# Edits to a minibinder against a DUF6318 domain-containing protein

The target was a DUF6318 domain-containing protein from Actinomyces graevenitzii.

Target sequence: MTPELEASKKRALATPPPPKPELITVNSDDGAIATAKYWVQLHYYIYTTGKTNEYKELCPGSNQGCAGAITNAHNNHAGGGWADPIEVRFTDAFRRSELPDSVVIQVNYERSAFLQYHGDGKIQNYAQEQRWAAVELNYKNGQWIVVRQKDEESN

Starting binder sequence: MRKPRSLLEAIFMIDEANDDEAQELLDMVVASGALPEVVGMDVAEFREFLRREFKRLPSQRPPER

Modelled complex:
């Protein structure tokens, strides 16, 4: 592995987790919004570091999307892979009203370009993207948890 | 299966649906008249339609509260 790749991996594995928002314990739309933003940050953090504990705490075991992302991040890191640190810049966040019996937050964000390094030596390039997520949350046992989500490139 | 009340709810439901459940969802959406564009689709086409609609959804006006 080249000195540049070794430095890249060292930097990735040393990335600190995004801070848990204080508002995660507040049963309000602002609490849900802060938690949805935290989910987006963790969603990328797990690929950079392979550390999934905070993401697992946020997502109940029944959340199929989170379970798949955890498995993918684990498998890439177990094979010797990692990803560059990924920056997220939030541009908007608000509660959507289509599901009145539920809390769904729209989060618009810019996600930095980054490289993903696979254990077989393959390097995947991800361009900078404008993205959004729909994050459905429940307030349970004194904090917000993420029960369903979907994210996608926006225009 | 419960009838979806919005495009977003249908999108969440389709992601969790097996093919039989997806067919049931498609039939309900067709019967509702809310999405005439999906009339005549099979399940695979319906899944792809909802994926495309999700990509467009953040630029669309939110429904009223």
């Amino acid at each position: 592995m080249t000195p540049e790749l070794e430095a890249s991996k060292k930097r990735a594995l040393a990335t600190p987790p995004p801070p848990k928002p204080e508002l995660i314990t507040v049963n309000s739309d602002d609490g849900a919004i802060a938690t949805a933003k935290y989910w987006v940050q963790l969603h990328y953090y797990i690929y950079t570091t392979g550390k999934t504990n905070e993401y697992k705490e946020l997502c109940p075991g029944s959340n199929q999307g989170c379970a798949g992302a955890i498995t993918n991040a684990h498998n890439n890191h177990a094979g010797g892979g990692w990803a560059d640190p990924i920056e997220v810049r939030f541009t908007d966040a608000f509660r959507r009203s289509e599901l009145p019996d539920s809390v769904v937050i729209q989060v618009n964000y810019e996600r930095s370009a980054f490289l993903q390094y696979h254990g077989d030596g393959k390097i995947q390039n991800y361009a900078q993207e404008q993205r959004w997520a729909a994050v459905e949350l429940n307030y349970k046992n004194g904090q917000w948890i993420v029960v369903r989500q979907k994210d996608e490139e926006s225009n | 299966m419960r009838k979806p009340r919005s495009l977003l709810e249908a999108i969440f439901m389709i992601d969790e649906a097996n093919d039989d459940e997806a067919q049931e969802l498609l039939d309900m959406v067709v019967a509702s008249g809310a999405l005439p564009e999906v009339v005549g689709m099979d399940v695979a086409e319906f899944r792809e339609f909802l994926r495309r609609e999700f990509k467009r959804l953040p630029s669309q006006r939110p429904p009223e509260r």

All complexes described here were modeled, and the binding outcomes drawn from them are predictions, not measurements.

## Serine 6 to arginine and proline 63 to histidine

The first design changed two binder loop residues: serine 6, which rested against the target's Glu98, to arginine, and proline 63, which had no consistent partner, to histidine. The predicted loss was large, and the starting binder remained the reference. No reliable binding arrangement emerged, and neither edit could be blamed individually.

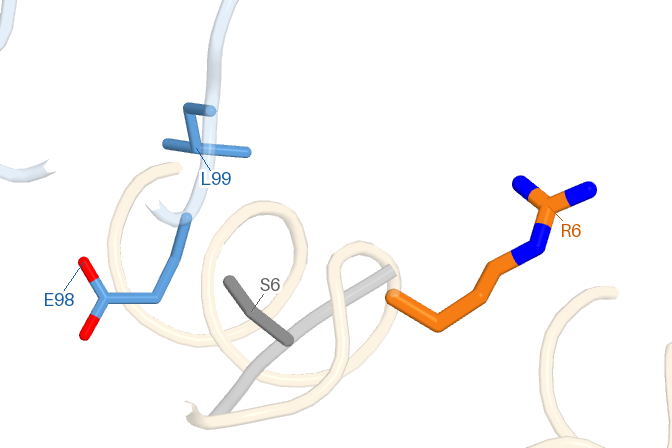
Serine 6 to arginine near Glu98 and Leu99, with the old side chain gray, the new one orange and target residues blue. Here and below, any dashes link polar atoms that lie close in one sampled model; the text goes by what most predictions agree on, which may be fewer bonds.

## Isoleucine 11 to methionine

Isoleucine 11, in the binder's first helix, lay against the target's Lys150. Changing it to methionine was expected to hurt severely, and the edit was dropped. The binder could no longer be placed with confidence. Both side chains are hydrophobic, so the compact, branched shape of isoleucine may have mattered.

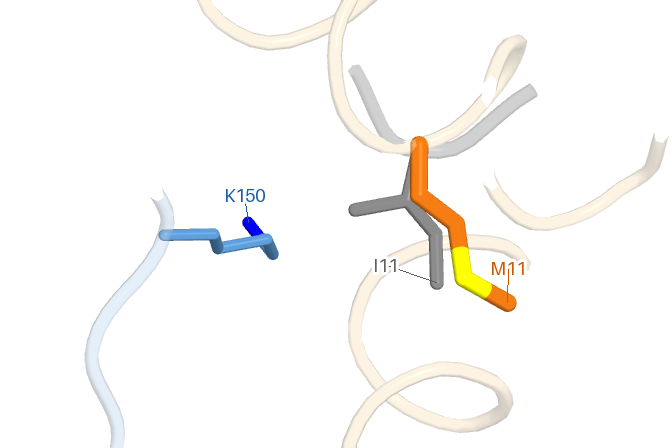
Isoleucine 11 to methionine beside the target's Lys150.

## Phenylalanine 54 to glycine

In the binder's third helix, phenylalanine 54 touched the target's Trp132, Ala134, Lys150, Asp151 and Glu152, and its backbone hydrogen-bonded to Trp132. With glycine there, the design was predicted to bind far worse and was set aside. Its position on the target became uncertain. Glycine removed a broad packing surface and probably loosened the helix too.

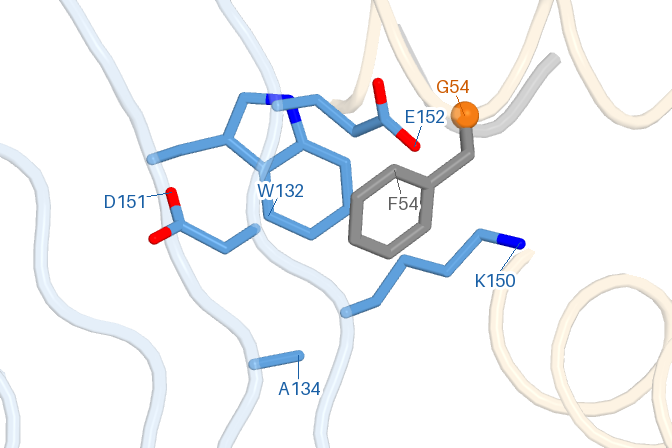
Phenylalanine 54 to glycine among the target's Trp132, Ala134, Lys150, Asp151 and Glu152.

## Aspartate 15 to leucine and lysine 55 to leucine

This design changed aspartate 15 to leucine and lysine 55 to leucine. The aspartate had formed a salt bridge with the target's Lys150, and the lysine had leaned on the target's Glu152. The predicted effect was strongly negative, so neither edit was kept. No trustworthy complex formed. Each edit removed a charge complementary to its neighbor, a plausible cost, though their shares were unknown.

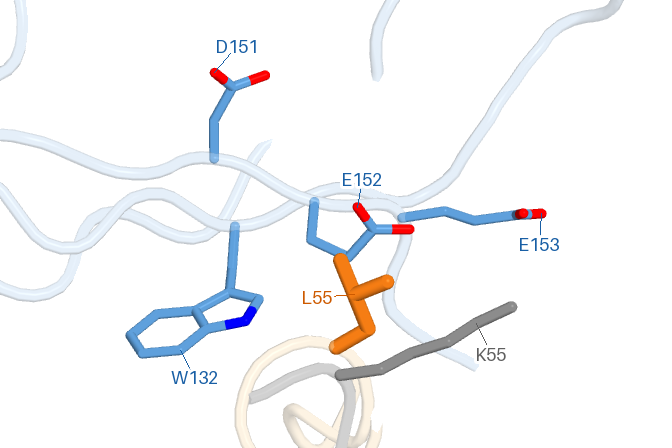
Lysine 55 to leucine, overlaid on the reference pose near the target's Trp132, Asp151, Glu152 and Glu153.

## Glutamate 16 to lysine and lysine 55 to leucine

Binder glutamate 16, which packed against the target's Arg148, became lysine, while lysine 55, beside the target's Glu152, again became leucine. The pair brought a large predicted loss and was discarded. The docking was too uncertain to read. A lysine facing arginine could have been repelled, but the edit at 55, shared with the previous design, might have been enough alone.

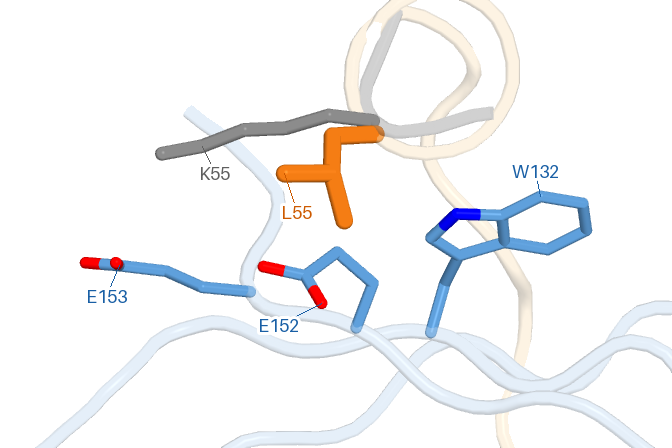
Lysine 55 to leucine, superimposed on the reference pose beside the target's Trp132, Glu152 and Glu153.

## Phenylalanine 54 to tyrosine

Changing binder phenylalanine 54 to tyrosine added a hydroxyl to the ring lying between the target's Trp132 and Lys150. The edit was expected to hurt, and phenylalanine stayed. Tyrosine kept most of the packing and hydrogen-bonded to the target backbone at Ala134 and Lys150, but lost the Asp151 contact and the bond to Trp132. The new bonds may not have repaid the cost of stripping water from a hydroxyl.

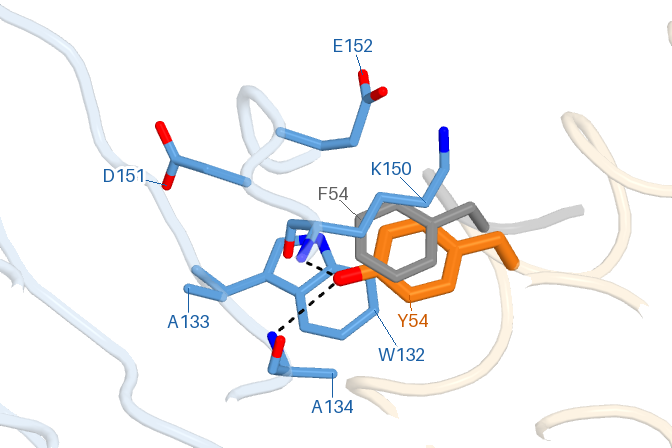
Phenylalanine 54 to tyrosine near the target's Trp132, Ala134, Lys150 and Asp151.

## Phenylalanine 12 to leucine

Phenylalanine 12, in the binder's first helix, covered the target's Leu99, Val104, Ala134, Glu136, Arg148 and Gln149. Its change to leucine left predicted binding about the same, and the reference stood. Leucine reached only Val104, Arg148 and Gln149 of that patch. Binder Leu8, however, picked up the target's Arg96 and Leu99, and binder Lys55 made a backbone hydrogen bond with the target's Asn155, perhaps compensating.

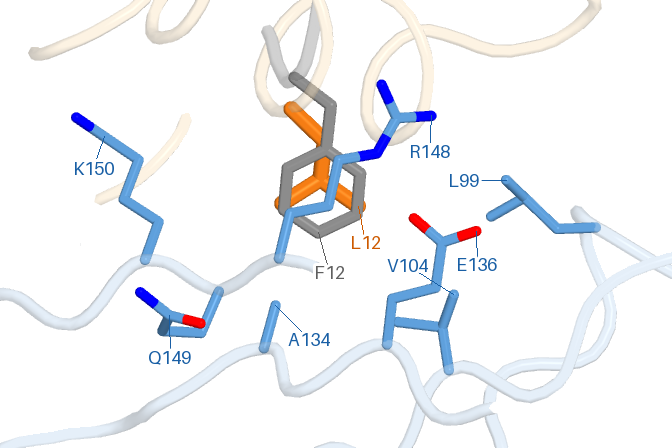
Phenylalanine 12 to leucine amid the target's Leu99, Val104, Ala134, Glu136, Arg148 and Gln149.

## Proline 58 to glutamine

Proline 58, in the binder's third helix, touched only the target's Trp132. Changing it to glutamine gave a large predicted gain, and this design became the reference. Glutamine kept Trp132, packed against and hydrogen-bonded to the target's Ser154, and bonded through its backbone to the target's Gln106. Binder Phe12 also reached the target's Lys150. Longer reach and release from proline's rigid ring probably let the helix sit better.

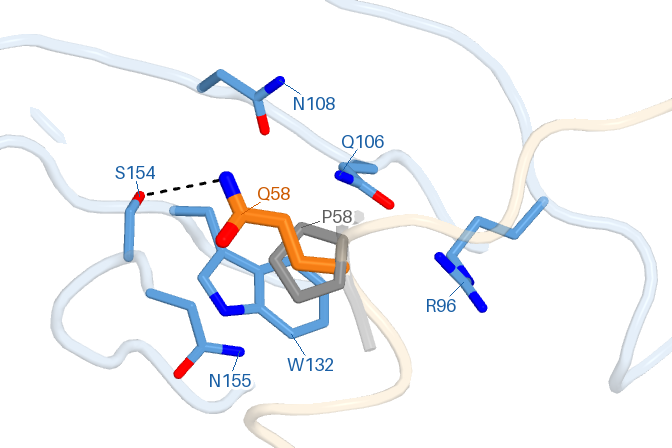
Proline 58 to glutamine near the target's Gln106, Trp132 and Ser154.

## Glutamate 9 to aspartate

Glutamate 9, in the binder's first helix, lay against the target's Leu99 and Arg148 and formed a salt bridge with the latter. With aspartate, the design was predicted to bind better and took over as the reference. The bridge and Leu99 contact survived, although packing on Arg148 disappeared, as did that of binder Phe12 and Asp15 on the target's Lys150. The contacts did not explain the improvement, but a shorter acid may lose less freedom on pairing.

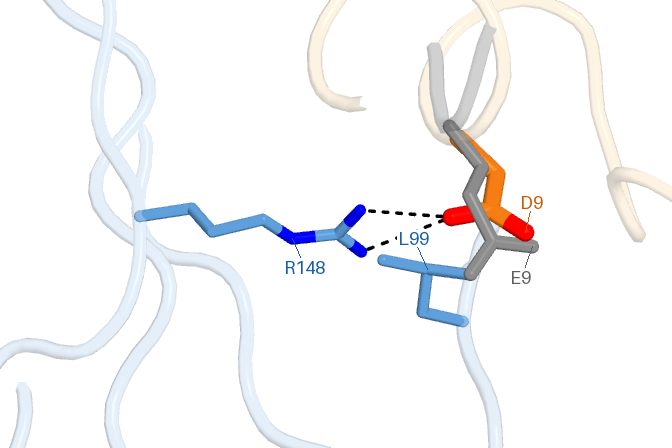
Glutamate 9 to aspartate beside the target's Leu99 and Arg148.

## Phenylalanine 12 to histidine

Binder phenylalanine 12, now against the target's Leu99, Ala134, Glu136, Arg148 and Gln149, was changed to histidine. The predicted effect was heavily negative, and the edit was not retained. Histidine traded that packing for a hydrogen bond to the Gln149 backbone. The binder shifted, forming new hydrogen bonds from residues 6 to 8 to the target's Glu98 and Glu136. A polar ring apparently suited this partly hydrophobic patch poorly.

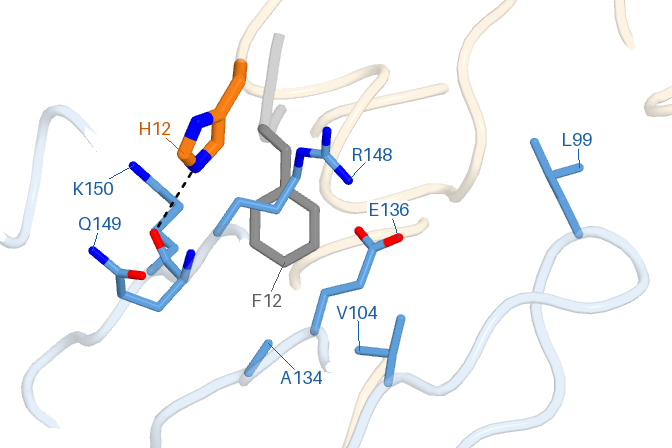
Phenylalanine 12 to histidine among the target's Leu99, Ala134, Glu136, Arg148 and Gln149.

## Arginine 61 to lysine

In the binder's terminal loop, arginine 61 formed a salt bridge with the target's Asp92 and rested on its Phe94. Changing it to lysine had an essentially neutral predicted effect, so arginine stayed. Lysine lost the bridge and only grazed Phe94, while binder Phe12 and Asp15 regained their packing on the target's Lys150. Either the bridge contributed little or those contacts offset its loss.

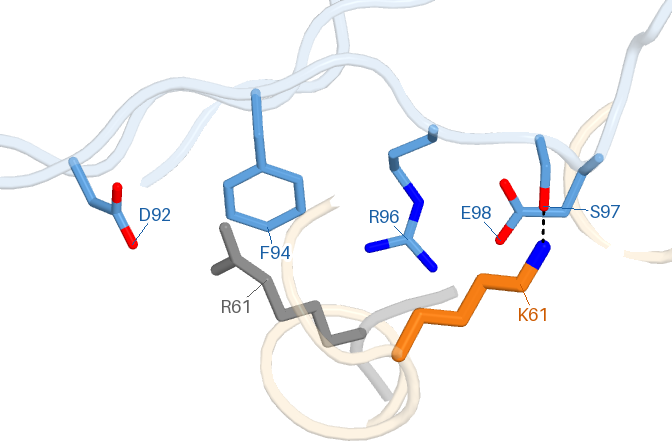
Arginine 61 to lysine near the target's Asp92 and Phe94.

## Glutamate 16 to leucine and phenylalanine 54 to tryptophan

This design changed glutamate 16, which touched the target's Gln64 and Arg148, to leucine, and phenylalanine 54, seated between the target's Trp132 and Lys150, to tryptophan. Together they were expected to hurt greatly and were dropped. Leucine merely brushed Gln64. Tryptophan hydrogen-bonded to the target's Glu152 but lost Asp151, and binder Lys55 lost its hold on the target's Glu152 and Asn155. The missing acid, the bulkier ring or both could have been responsible.

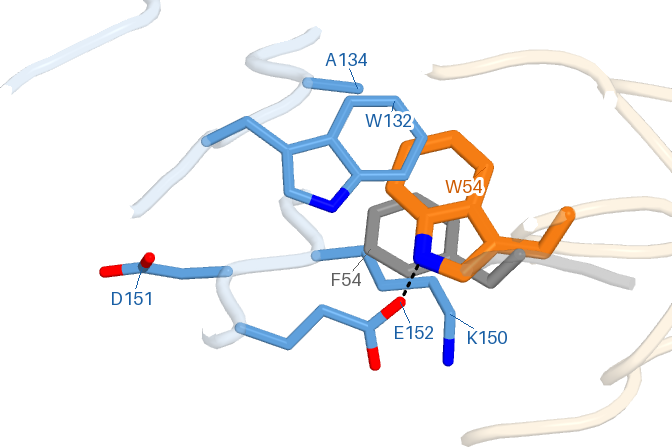
Phenylalanine 54 to tryptophan among the target's Trp132, Ala134, Lys150, Asp151 and Glu152.

## Leucine 8 to tyrosine and proline 62 to threonine

Binder leucine 8, against the target's Glu98 and Val104, became tyrosine, and proline 62, against the target's Phe94 and Arg96, became threonine. The result was a predicted loss, leaving the reference unchanged. Tyrosine spread onto the target's Arg96 and Leu99, but threonine found no lasting partner. Binder Phe12 and Phe54 also slipped off the target's Glu136 and Trp132, respectively. These losses may have outweighed the wider coverage at position 8.

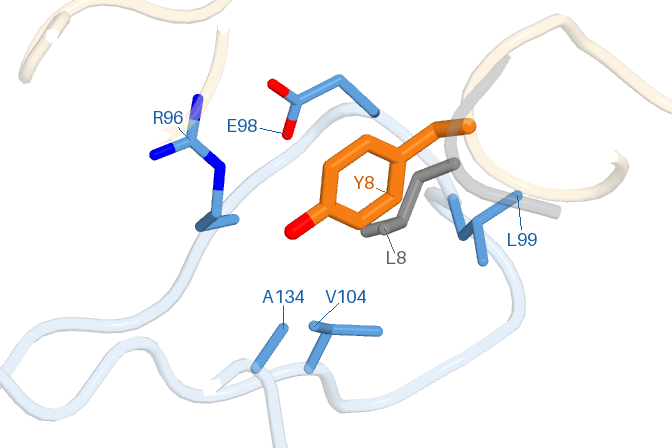
Leucine 8 to tyrosine near the target's Arg96, Glu98, Leu99 and Val104.

## Arginine 5 to serine and glutamine 58 to methionine

Binder arginine 5, a loop residue salt-bridged to the target's Asp101, was changed to serine, and glutamine 58, which engaged the target's Gln106, Trp132 and Ser154, to methionine. The pair was expected to help, and both edits entered the reference. Serine lost the bridge and barely reached the target's Leu99. Methionine gave up Ser154 but packed against the target's Arg96, Gln106, Trp132 and Ala134, keeping the backbone bond to Gln106. Binder Arg51 also settled against the target's Glu152. Broader nonpolar packing at 58 was a plausible cause, though neither edit was tested alone.

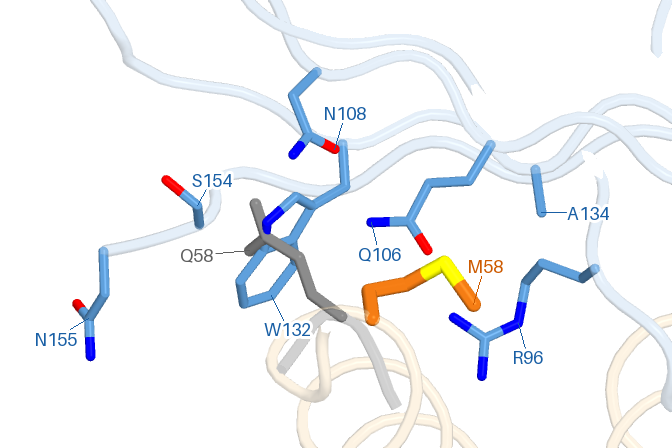
Glutamine 58 to methionine near the target's Arg96, Gln106, Trp132, Ala134 and Ser154.

## Phenylalanine 12 to valine

In this reference, binder phenylalanine 12 spanned the target's Leu99, Val104, Ala134, Glu136 and Arg148 through Lys150. With valine instead, the design was predicted to bind much worse and was not pursued. Valine only skimmed Gln149 and Lys150, and binder Asp9 lost the target's Leu99. Although hydrophobic, valine was probably too short to fill the site.

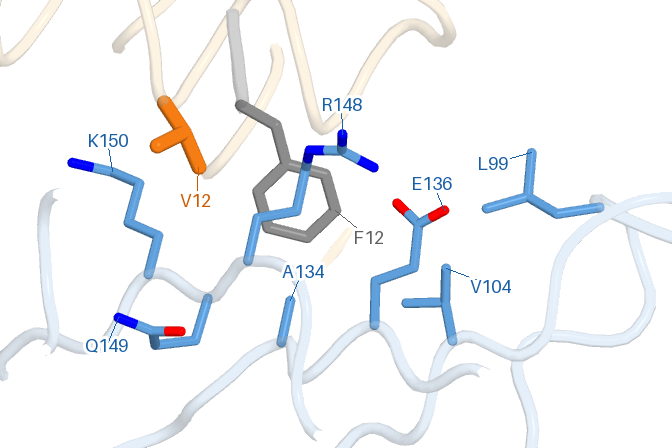
Phenylalanine 12 to valine amid the target's Leu99, Val104, Ala134, Gln149 and Lys150.

## Methionine 58 to histidine

Binder methionine 58, lying against the target's Arg96, Gln106, Trp132 and Ala134, was changed to histidine. The predicted effect was negative, so methionine remained. Histidine preserved the backbone bond to Gln106 but packed only on Trp132 and the target's Ser154, much as glutamine had. This suggested that a flexible, nonpolar chain fitted the space toward Ala134 better than a polar one.

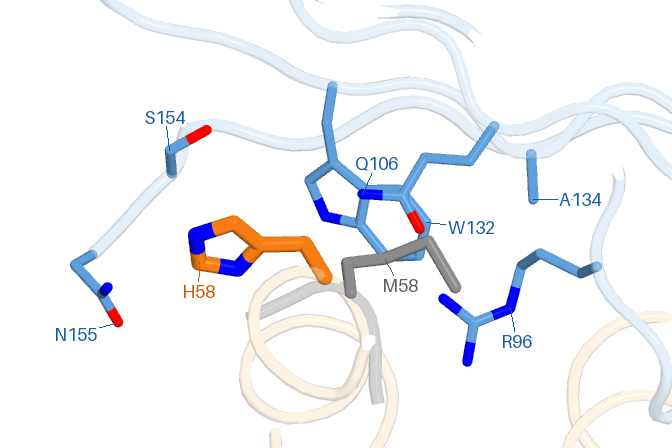
Methionine 58 to histidine near the target's Arg96, Gln106, Trp132, Ala134 and Ser154.

## Phenylalanine 12 to isoleucine

Binder phenylalanine 12, covering the target patch from Leu99 and Val104 across to Lys150, was changed to isoleucine. This gave a predicted loss, milder than with valine, and was not adopted. Isoleucine touched only the target's Arg148, and binder Met58 lost the target's Ala134. Since leucine had been tolerated in an earlier reference, branching close to the backbone may have limited reach.

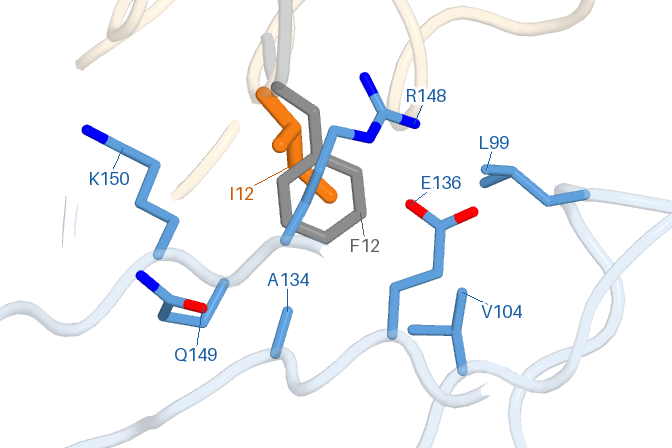
Phenylalanine 12 to isoleucine among the target's Leu99, Val104, Ala134, Glu136 and Arg148.

## What the predictions favor against this target

The best design carried arginine 5 to serine, glutamate 9 to aspartate and proline 58 to methionine, reached by way of glutamine. It was predicted to bind far better than the starting binder, with a confidently modeled interface.

Final binder sequence: MRKPSSLLDAIFMIDEANDDEAQELLDMVVASGALPEVVGMDVAEFREFLRREFKRLMSQRPPER

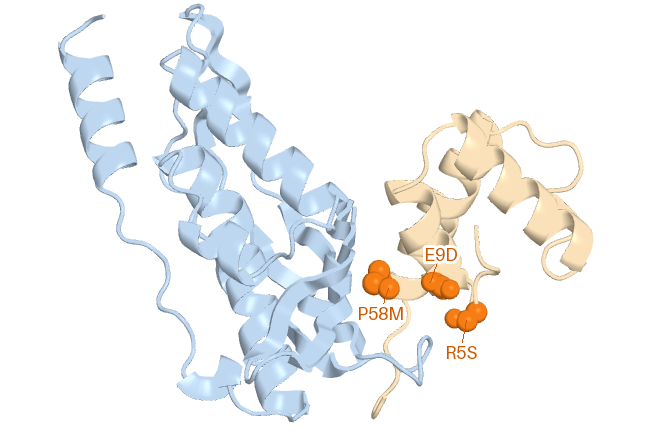
The final complex, with the target pale blue, the binder pale orange and side chains that differ from the start as orange spheres.

The predictions favored three hydrophobic binder anchors on the target's strands around Ala134. Position 12 needed reach across Leu99, Val104 and Arg148: phenylalanine served, and leucine was comparable. Position 54 did best with phenylalanine. At 58, the best design placed methionine against the target's Arg96, Gln106 and Trp132. Beside these anchors, position 11 preferred isoleucine to methionine.

Complementary charges surrounded this core. Binder Asp9, favored over glutamate, paired with the target's Arg148, Asp15 with its Lys150, and Arg51 with its Glu152. Binder Glu16 and Lys55 also appeared worth keeping, although they were changed only in paired edits. The salt bridges from binder loop positions 5 and 61 seemed dispensable.

The predictions argued against histidine, valine or isoleucine at 12, glycine or tyrosine at 54, and proline or histidine at 58. At positions 12 and 54, new hydrogen bonds did not make up for disturbed packing.